# Antibody substitutions against a polymerase beta nucleotidyltransferase domain

Acidic and basic side chains crowded together at this site, at the start of a helix, with nonpolar strand residues close by. A binder had to accommodate both kinds of charge while covering hydrocarbon surface, and pay for any water it stripped from polar groups. The target was the polymerase beta nucleotidyltransferase domain-containing protein of Thermodesulforhabdus norvegica, and the binder was an antibody Fv. Binding was never measured; all structures and outcomes came from computational prediction.

Target sequence: MDKERGLQAAIDILKERGAKRIVLFGSTAKGTHGRHSDIDLACEGIPPAQFFKVLGELLFTTGESIDLVDMREVKGTLRRRIEREGVLLYETK

Starting Fv: VH: EVQLQQSGGELAKPGASVKMSCKSSGYNIAAHFSHWAKQAAGAGLEWIGYIHLGLGIDAYNAAFKGKATLAADKSSSTAYMAAAALTSEDSAVYYCARLSASEKSYWGQGTTLTVSS VL: DVLMTQAPLTLPVSLGDQASISCRSSQAFALGAGIEYLEWYLQKPGQSPALLIYKVSNRGSGVPDRFSGSGSGTDFTLKISRVEAEDLGVYYCFQSFYTPYTFGGGTKLEIK

Here is the predicted structure of the unmutated complex.
Amino acid sequence: MDKERGLQAAIDILKERGAKRIVLFGSTAKGTHGRHSDIDLACEGIPPAQFFKVLGELLFTTGESIDLVDMREVKGTLRRRIEREGVLLYETK
Amino acid sequence: EVQLQQSGGELAKPGASVKMSCKSSGYNIAAHFSHWAKQAAGAGLEWIGYIHLGLGIDAYNAAFKGKATLAADKSSSTAYMAAAALTSEDSAVYYCARLSASEKSYWGQGTTLTVSS
Amino acid sequence: DVLMTQAPLTLPVSLGDQASISCRSSQAFALGAGIEYLEWYLQKPGQSPALLIYKVSNRGSGVPDRFSGSGSGTDFTLKISRVEAEDLGVYYCFQSFYTPYTFGGGTKLEIK
Repeated sequence: MDKERGLQAAIDILKERGAKRIVLFGSTAKGTHGRHSDIDLACEGIPPAQFFKVLGELLFTTGESIDLVDMREVKGTLRRRIEREGVLLYETK
Repeated sequence: EVQLQQSGGELAKPGASVKMSCKSSGYNIAAHFSHWAKQAAGAGLEWIGYIHLGLGIDAYNAAFKGKATLAADKSSSTAYMAAAALTSEDSAVYYCARLSASEKSYWGQGTTLTVSS
Repeated sequence: DVLMTQAPLTLPVSLGDQASISCRSSQAFALGAGIEYLEWYLQKPGQSPALLIYKVSNRGSGVPDRFSGSGSGTDFTLKISRVEAEDLGVYYCFQSFYTPYTFGGGTKLEIK
């Protein structure tokens, strides 16, 4: 499976499970190579009780190494990095 | 509205290089895959490759490795394809596209490359 | 590479007829949840390709409901229930799961 298919499938699953905003971040978003060059996503709108089920669905369905963070739970340096350096992939209007 | 506007047609001599552009509007080019395809006169479509600035990745059809080079520039919202060592077999219409396997797919109008024999 | 084979290569029809176009792949290409990245495009004379169908059976935005896609595994079909003059052109199937992404050879729909 190509990485384009993996990213698109992840976006589709997140939207279907209630995500209202999806941001790509990490070394890949900056075009630099940090530790783990996998897909790093931040999202808003997924109910907290469903979060780990949704992450499991992403990993199982895509076969990609995906890091998913909930923007309601992220703080400090990571939050500022996502807000400064993230690439918006999806947002409801 | 999403639009892809390609650069004008090119006439080139054998052995030359060309660089064509695809200016996008209505979206953040770094958040999407920019694809390229070739269509020779009277022929079908052939996928060349893609580039994604946000992920920092590209992929090429092996048939075009060494022939085509893809690039993109976020500040100008423009994707580029360069083709080198041109021959008459490179004469074709070249398309840029945003192909996301979803309800909408966007294509540029095509750039015609003619390589003299 | 995934080879995409279309049939027929030329399909002459009368207006109002049903048309059926076949696409066969040299191997299956499904995501773990059974999602198949198979698309259909129409290229009208002098125009860029336009999306008709994505993920086997979903119509693209603004595509009339006379177009339908079906199939699974390695065998896929595009149907047009009642051909109109605006439907004439070359139809391509396209897989976007394995690189290189590949188009079928095309099916020219024309008036007989």

H: and L: mark the binder's heavy and light chains, and unprefixed residues belong to the target. Numbering is sequential along each chain. A script chose the substitutions, and each candidate was built from and compared with the incumbent, the best design so far.

In the starting model, H:Tyr50 hydrogen-bonded to Asp2, H:His35 to Glu4, and L:Tyr101 to both. L:Tyr37 lay against Arg5, L:Lys55 formed a salt bridge with Asp12, and H:Leu55 met Leu24.

## Candidate 1

Within the binder, H:p.Tyr50Thr + H:p.Gly54Val greatly decreased predicted affinity for the target. In CDR-H2, H:Tyr50 had hydrogen-bonded to Asp2 and rested against Asp2 and Glu4, while H:Gly54 had grazed Leu24. The candidate could not be placed reliably, so its contacts were unknown. Threonine was plausibly too short to stand in for tyrosine, but this comparison could not separate the substitutions. Neither was kept.

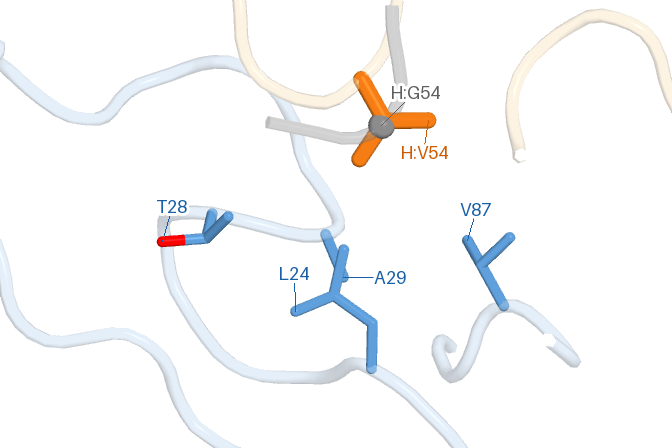
H:p.Gly54Val near Leu24 and Val87, with the old side chain gray, the new one orange and target residues blue. In every panel, a dashed line is a polar contact in that particular model; a bond that most other predictions lack is treated as absent in the text.

## Candidate 2

H:p.Gly54Val alone was predicted to make the binder neither tighter nor looser than the incumbent. Valine settled against the strand residues Leu24 and Val87, and H:Ala31 also reached Val87, yet the added nonpolar contact brought no evident benefit and valine was not adopted. Its tolerance here pointed to the loss of H:Tyr50 as the likely problem in candidate 1.

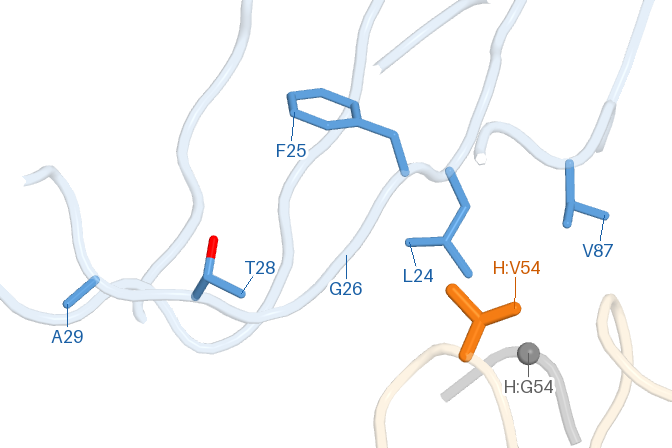
H:p.Gly54Val beside Leu24, Phe25 and Val87.

## Candidate 3

For H:p.Gly54Ser + L:p.Tyr101Phe, the predicted binding outlook was negative. Phenylalanine lacked the hydroxyl with which L:Tyr101, in CDR-L3, had bonded to Asp2 and Glu4, while serine added a polar group where glycine had skimmed Leu24. Either could have been costly, and no dependable complex emerged to show the new contacts. The starting design remained the incumbent.

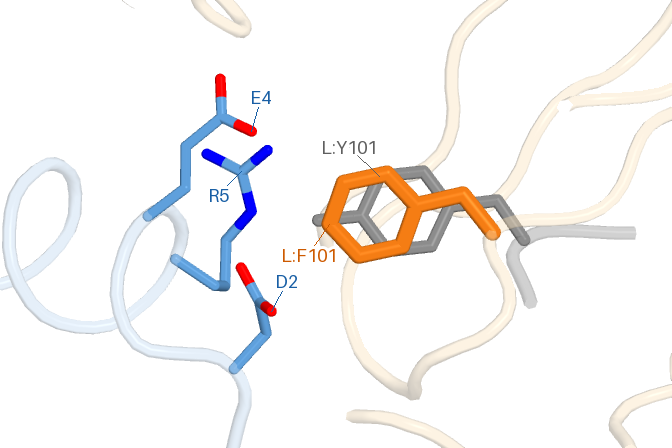
L:p.Tyr101Phe with Asp2, Glu4 and Arg5.

## Candidate 4

With H:p.His32Phe + H:p.Ala101Thr + L:p.Ala30Gln, the binder outperformed the incumbent in predicted binding. In CDR-H3, H:Ala101 had only brushed Arg5, whereas the larger threonine lay against Gln8, a polar helix residue suited to a partly polar neighbour. Positions H:32 and L:30 had no persistent target contact before or after. Threonine offered the most visible explanation, but its effect was not isolated. All three substitutions were carried forward.

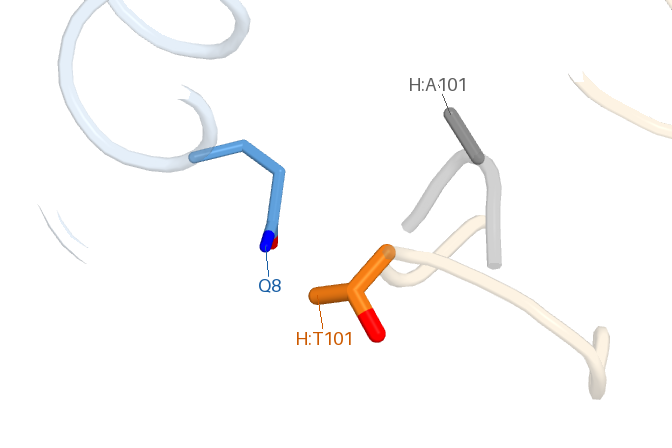
H:p.Ala101Thr beside Gln8, with the old binder superimposed on the new pose.

## Candidate 5

H:p.Glu103Asp left predicted affinity essentially unaltered. It shortened a CDR-H3 side chain while preserving its negative charge, and neither version engaged the target consistently. Glutamate stayed.

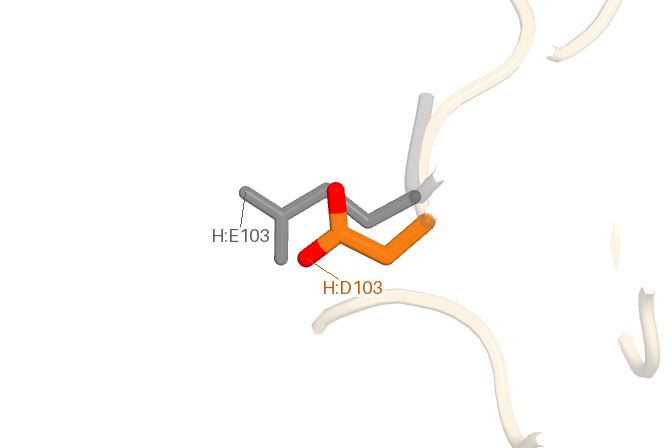
H:p.Glu103Asp, with no target residue near enough to draw.

## Candidate 6

H:p.Ser100Ala + L:p.Tyr101Lys was predicted to make a tighter binder than the incumbent. Lysine replaced the tyrosine's hydrogen bonds to Asp2 and Glu4 with salt bridges, although it also brought positive charge close to Arg5. H:Ser100 had made no lasting contact, but H:Ala100 hydrogen-bonded to Arg5 through its backbone. Nearby, L:Thr99 exchanged packing against Asp2 for a hydrogen bond, and L:Ser96 lost its backbone bond to Arg5.

Attraction to the neighbouring carboxylates plausibly outweighed repulsion from the arginine, though this candidate left each substitution's share open. Both entered the incumbent.

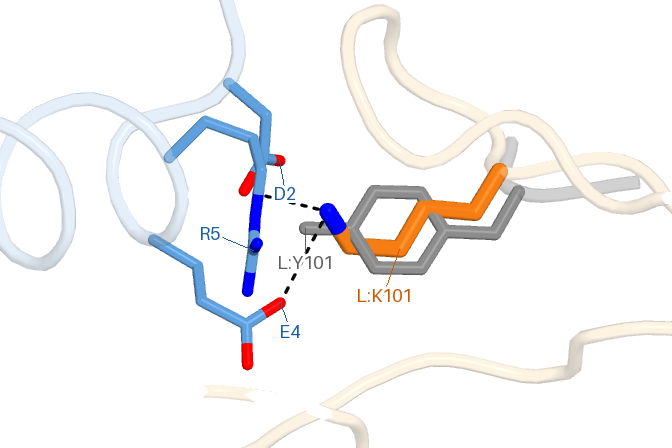
L:p.Tyr101Lys among Asp2, Glu4 and Arg5.

## Candidate 7

The computed binding outlook for H:p.Phe33Arg + L:p.Tyr37Lys was strongly negative. H:Phe33 in CDR-H1 had covered Glu4 and Leu7, and L:Tyr37 in CDR-L1 had supported Arg5. No trustworthy arrangement was found for the candidate. Exchanging flat rings for flexible cations probably sacrificed packing and may have set lysine against the like charge of Arg5. The pair was discarded.

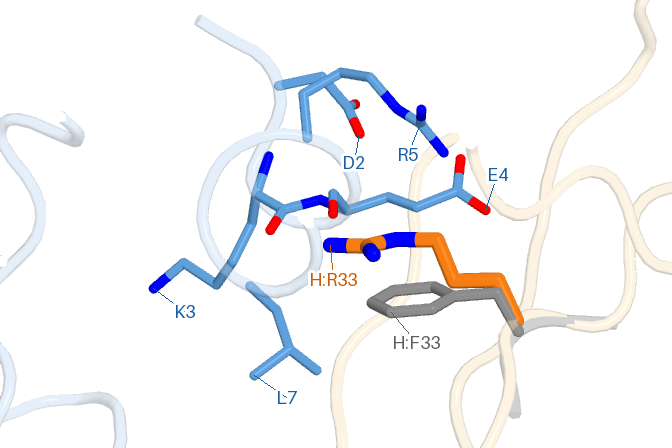
H:p.Phe33Arg near Glu4 and Leu7, with the candidate superimposed on the earlier design's pose.

## Candidate 8

Carrying L:p.Leu31Asp, the binder was predicted to outperform the incumbent. Aspartate at this CDR-L1 position kept leucine's contacts with Met1 and Thr61. The gains appeared elsewhere: the adjacent L:Gly32 formed a backbone-to-backbone hydrogen bond with Thr61, and L:Ser96 bonded to Arg5. The smaller, polar side chain may have let the loop sit more favorably, since it formed no salt bridge to the target itself. This candidate became the incumbent.

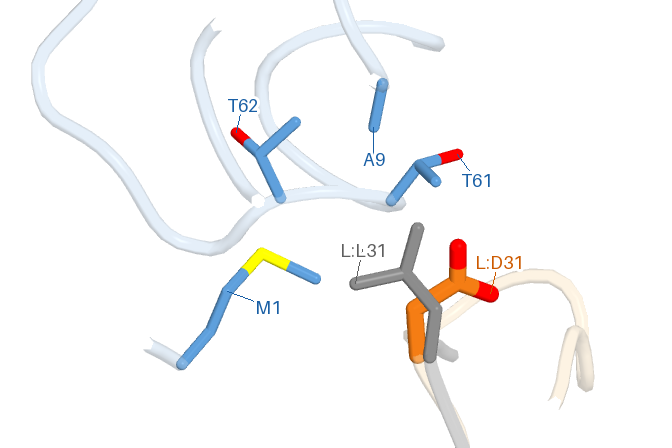
L:p.Leu31Asp with Met1, Ala9, Thr61 and Thr62.

## Candidate 9

Within CDR-H2, H:p.Gly54Ser + H:p.Asp58Pro decreased predicted affinity. Glycine had lightly touched Leu24 and Val87, and serine grazed only Val87; position H:58 had no stable contact in either form. The binder shifted on the target, bringing H:Leu55 against Val87 but breaking the H:His35 bond to Glu4 and the H:Ile57 contact with Lys3. Both removing glycine and introducing proline restrict a backbone, so either might have reshaped the loop. Neither was retained.

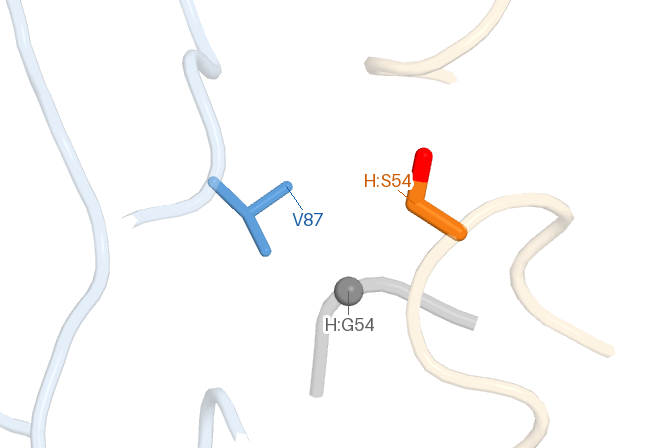
H:p.Gly54Ser near Val87, with the old binder superimposed on the new pose.

## Candidate 10

H:p.Gly54Asn + H:p.Gly56Ser + L:p.Tyr98Ile gave a looser binder than the incumbent in the model. Asparagine rested against Val87, but the backbone hydrogen bond between H:Gly56 and Gly34 gave way to glancing serine contacts with Thr28, Ala29 and Lys30. L:Ile98 lost tyrosine's faint contact with Asp2, and H:Ala100 no longer bonded to Arg5. Glycine at H:56 may have allowed a closer backbone approach, although the other substitutions could also have contributed. All were dropped.

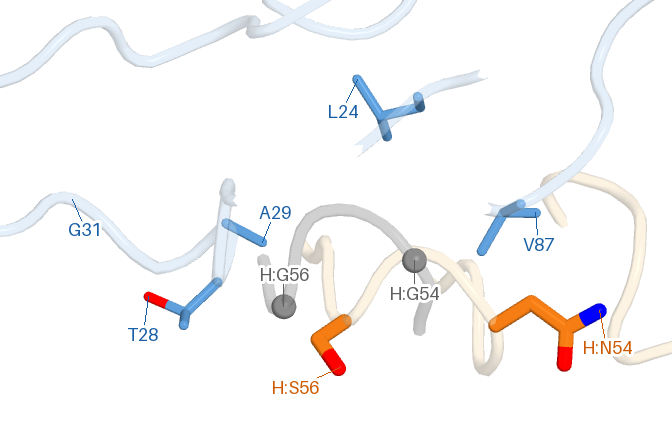
H:p.Gly56Ser + H:p.Gly54Asn with Leu24, Thr28, Ala29 and Val87.

## Candidate 11

H:p.Leu55Phe had a strongly negative predicted binding outlook. Leucine had contacted Leu24, and the ring extended to Leu7 and Ile39 as well. However, H:His35 lost its hydrogen bond to Glu4, and L:Asp31 came away from Met1. The bulkier side chain apparently fitted this nonpolar patch only at the expense of contacts at the target's N-terminus. Leucine stayed.

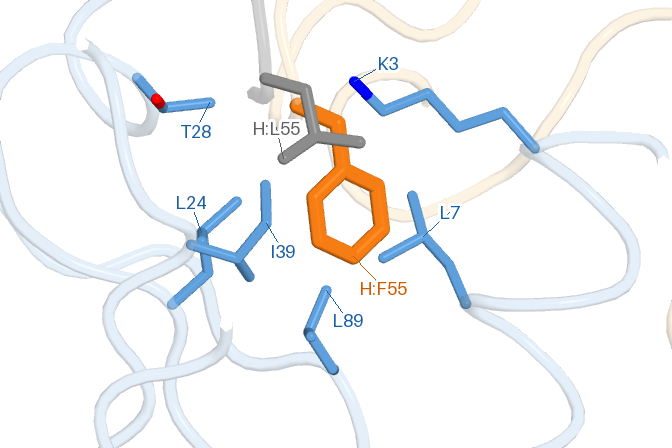
H:p.Leu55Phe among Leu7, Leu24 and Ile39.

## Candidate 12

With H:p.Tyr50Phe + H:p.Leu55Ile, the binder fell far short of the incumbent in predicted binding. Without the hydroxyl, H:Phe50 lost the hydrogen bonds to Asp2 and the Glu4 backbone, keeping only its packing against Glu4. Isoleucine met Leu24 as leucine had, and L:Tyr37 gained contact with Met1. The missing hydrogen bonds were the more obvious cost, but an effect of isoleucine's different branching could not be excluded. The incumbent stood.

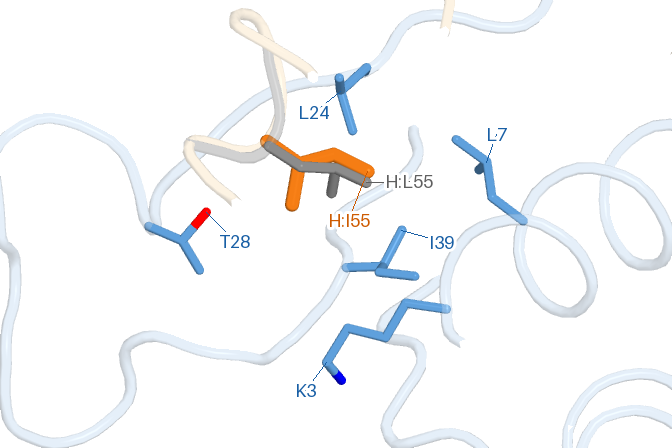
H:p.Leu55Ile near Leu7, Leu24 and Ile39.

## Candidate 13

H:p.Lys104Arg did not appreciably alter computed affinity. One cation replaced another at a CDR-H3 position where neither held a target contact, so arginine's extra hydrogen-bonding capacity apparently went unused. Lysine was retained.

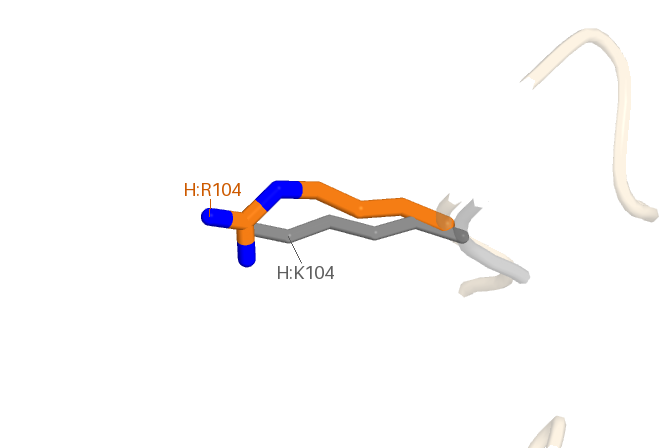
H:p.Lys104Arg, with no target residue within drawing distance.

## Candidate 14

L:p.Thr99Tyr was expected to make the binder looser than the incumbent. Threonine in CDR-L3 had hydrogen-bonded to Asp2, which tyrosine merely brushed. The H:Phe33 contact with Leu7 and the L:Ser96 bond to Arg5 also disappeared. Both side chains carried a hydroxyl, but the long ring probably held it in the wrong place and disturbed the surrounding fit. Threonine stayed.

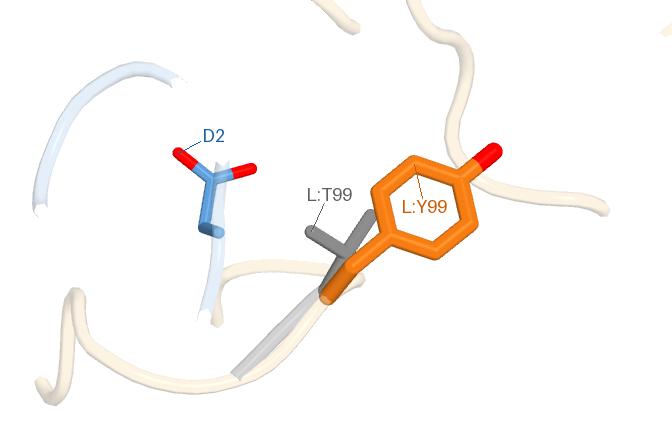
L:p.Thr99Tyr beside Asp2.

## Candidate 15

For H:p.Ser102Asp, the modelled binding outlook was neutral. Neither residue at this CDR-H3 position touched the target persistently, and the added negative charge found no partner there. It was not carried forward.

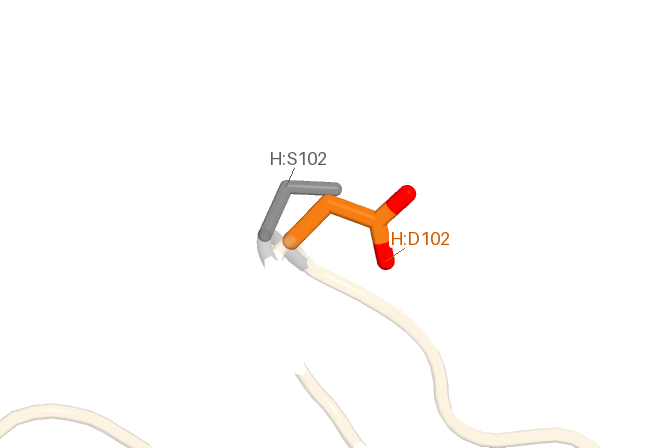
H:p.Ser102Asp, with no target residue close enough to appear.

## Candidate 16

With the reversion L:p.Lys101Tyr, the binder was predicted to underperform the incumbent. The salt bridges to Asp2 and Glu4 became hydrogen bonds again. L:Thr99 regained its packing against Asp2, and L:Ser96 returned to engaging Arg5 through its backbone, while H:Phe33 lost its packing against Leu7 and H:Tyr50 against Glu4.

This isolated one of the substitutions from candidate 6. It suggested that a cation suited the acidic pair better than a neutral donor did, even with Arg5 close by. Lysine was kept.

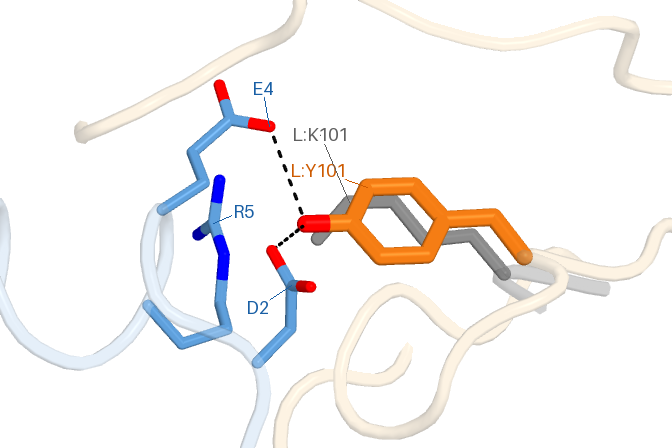
L:p.Lys101Tyr with Asp2, Glu4 and Arg5.

## Candidate 17

H:p.Tyr50Phe + H:p.Leu55Lys lowered the binder's predicted affinity. H:Phe50 still lay against Asp2 and Glu4 but lacked tyrosine's hydrogen bonds. H:Lys55 kept the Leu24 contact, added Phe25 and Val87, and bonded to the backbones of Phe25 and Glu85. H:Asn28 gained a bond to the Leu88 backbone and H:Ala31 met Leu89, whereas the bonds from H:His35 to Glu4 and H:Ala100 to Arg5 were lost.

Gains around the strands seemingly failed to repay losses at the start of the helix. Alongside H:Phe50, lysine fared less badly than isoleucine had, but this pair was also discarded.

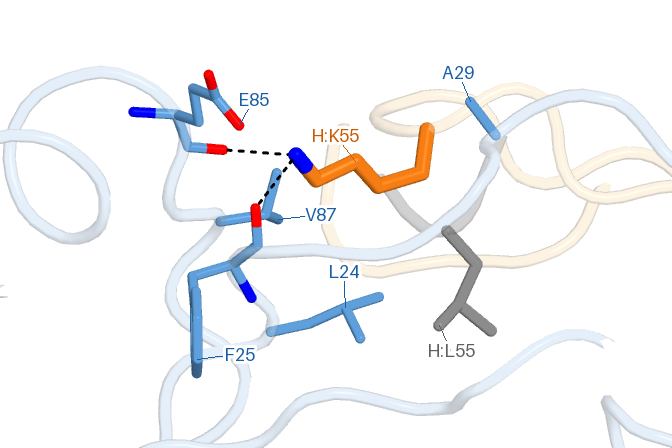
H:p.Leu55Lys with Leu24, Phe25, Glu85 and Val87, the old binder superimposed on the new pose.

## Candidate 18

H:p.Ile57Val made the modelled binder neither tighter nor looser than the incumbent. Isoleucine in CDR-H2 had leaned against Lys3, which the shorter valine scarcely reached, suggesting that this packing contributed little. Isoleucine remained.

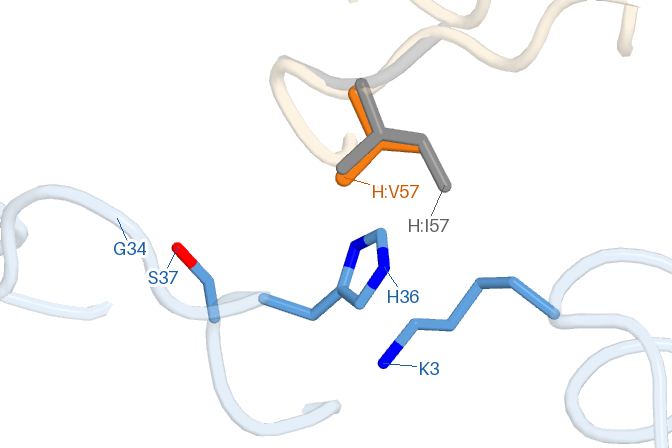
H:p.Ile57Val near Lys3, Gly34, His36 and Ser37.

## The final design and what the target favored

Candidate 8 was the best design overall. It carried H:p.His32Phe + H:p.Ser100Ala + H:p.Ala101Thr + L:p.Ala30Gln + L:p.Leu31Asp + L:p.Tyr101Lys. Its predicted binding was far better than that of the starting Fv, with moderate confidence in the modelled interface.

Final Fv: VH: EVQLQQSGGELAKPGASVKMSCKSSGYNIAAFFSHWAKQAAGAGLEWIGYIHLGLGIDAYNAAFKGKATLAADKSSSTAYMAAAALTSEDSAVYYCARLATSEKSYWGQGTTLTVSS VL: DVLMTQAPLTLPVSLGDQASISCRSSQAFQDGAGIEYLEWYLQKPGQSPALLIYKVSNRGSGVPDRFSGSGSGTDFTLKISRVEAEDLGVYYCFQSFYTPKTFGGGTKLEIK

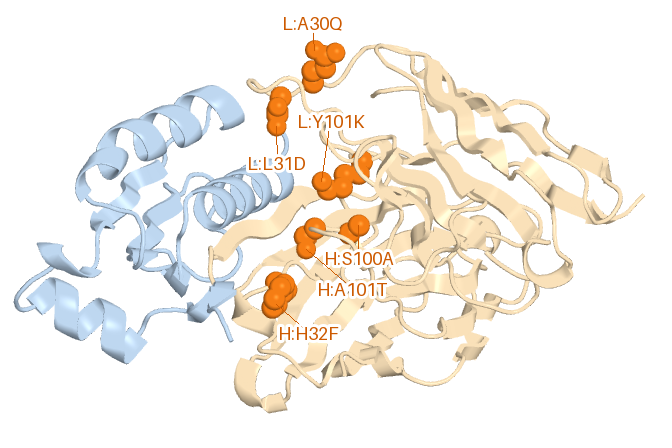
The final complex, with the target pale blue, the binder pale orange and side chains that differ from the start as orange spheres.

The predictions favored a binder organized around Asp2, Glu4 and Arg5. The acidic pair was best served by lysine at L:101, a short hydroxyl-bearing side chain at L:99, tyrosine at H:50 and a hydrogen bond from H:His35. Single substitutions supported the choices at L:101 and L:99, while the case for the other two was indirect. In the final model, Arg5 formed a salt bridge with L:Glu39, lay against L:Tyr37, and bonded to L:Ser96 and the H:Ala100 backbone.

Around this center, the predictions preferred aspartate to leucine at L:31 and leucine to phenylalanine at H:55. The favored design also had aromatic packing from H:Phe33 and L:Phe97, glycine backbone bonds from H:56 and L:32, H:Thr101 against Gln8, and L:Lys55 paired with Asp12, although none of these was tested alone.

The predictions argued against removing the H:Tyr50 hydroxyl, putting rings at H:55 or L:99, or replacing H:Phe33 and L:Tyr37 together with cations. Substitutions at H:102 through H:104 made little difference. Extra contact near Leu24 and Val87 never improved predicted binding, and candidates that gained it while losing hydrogen bonds to Glu4 or Arg5 consistently fared worse.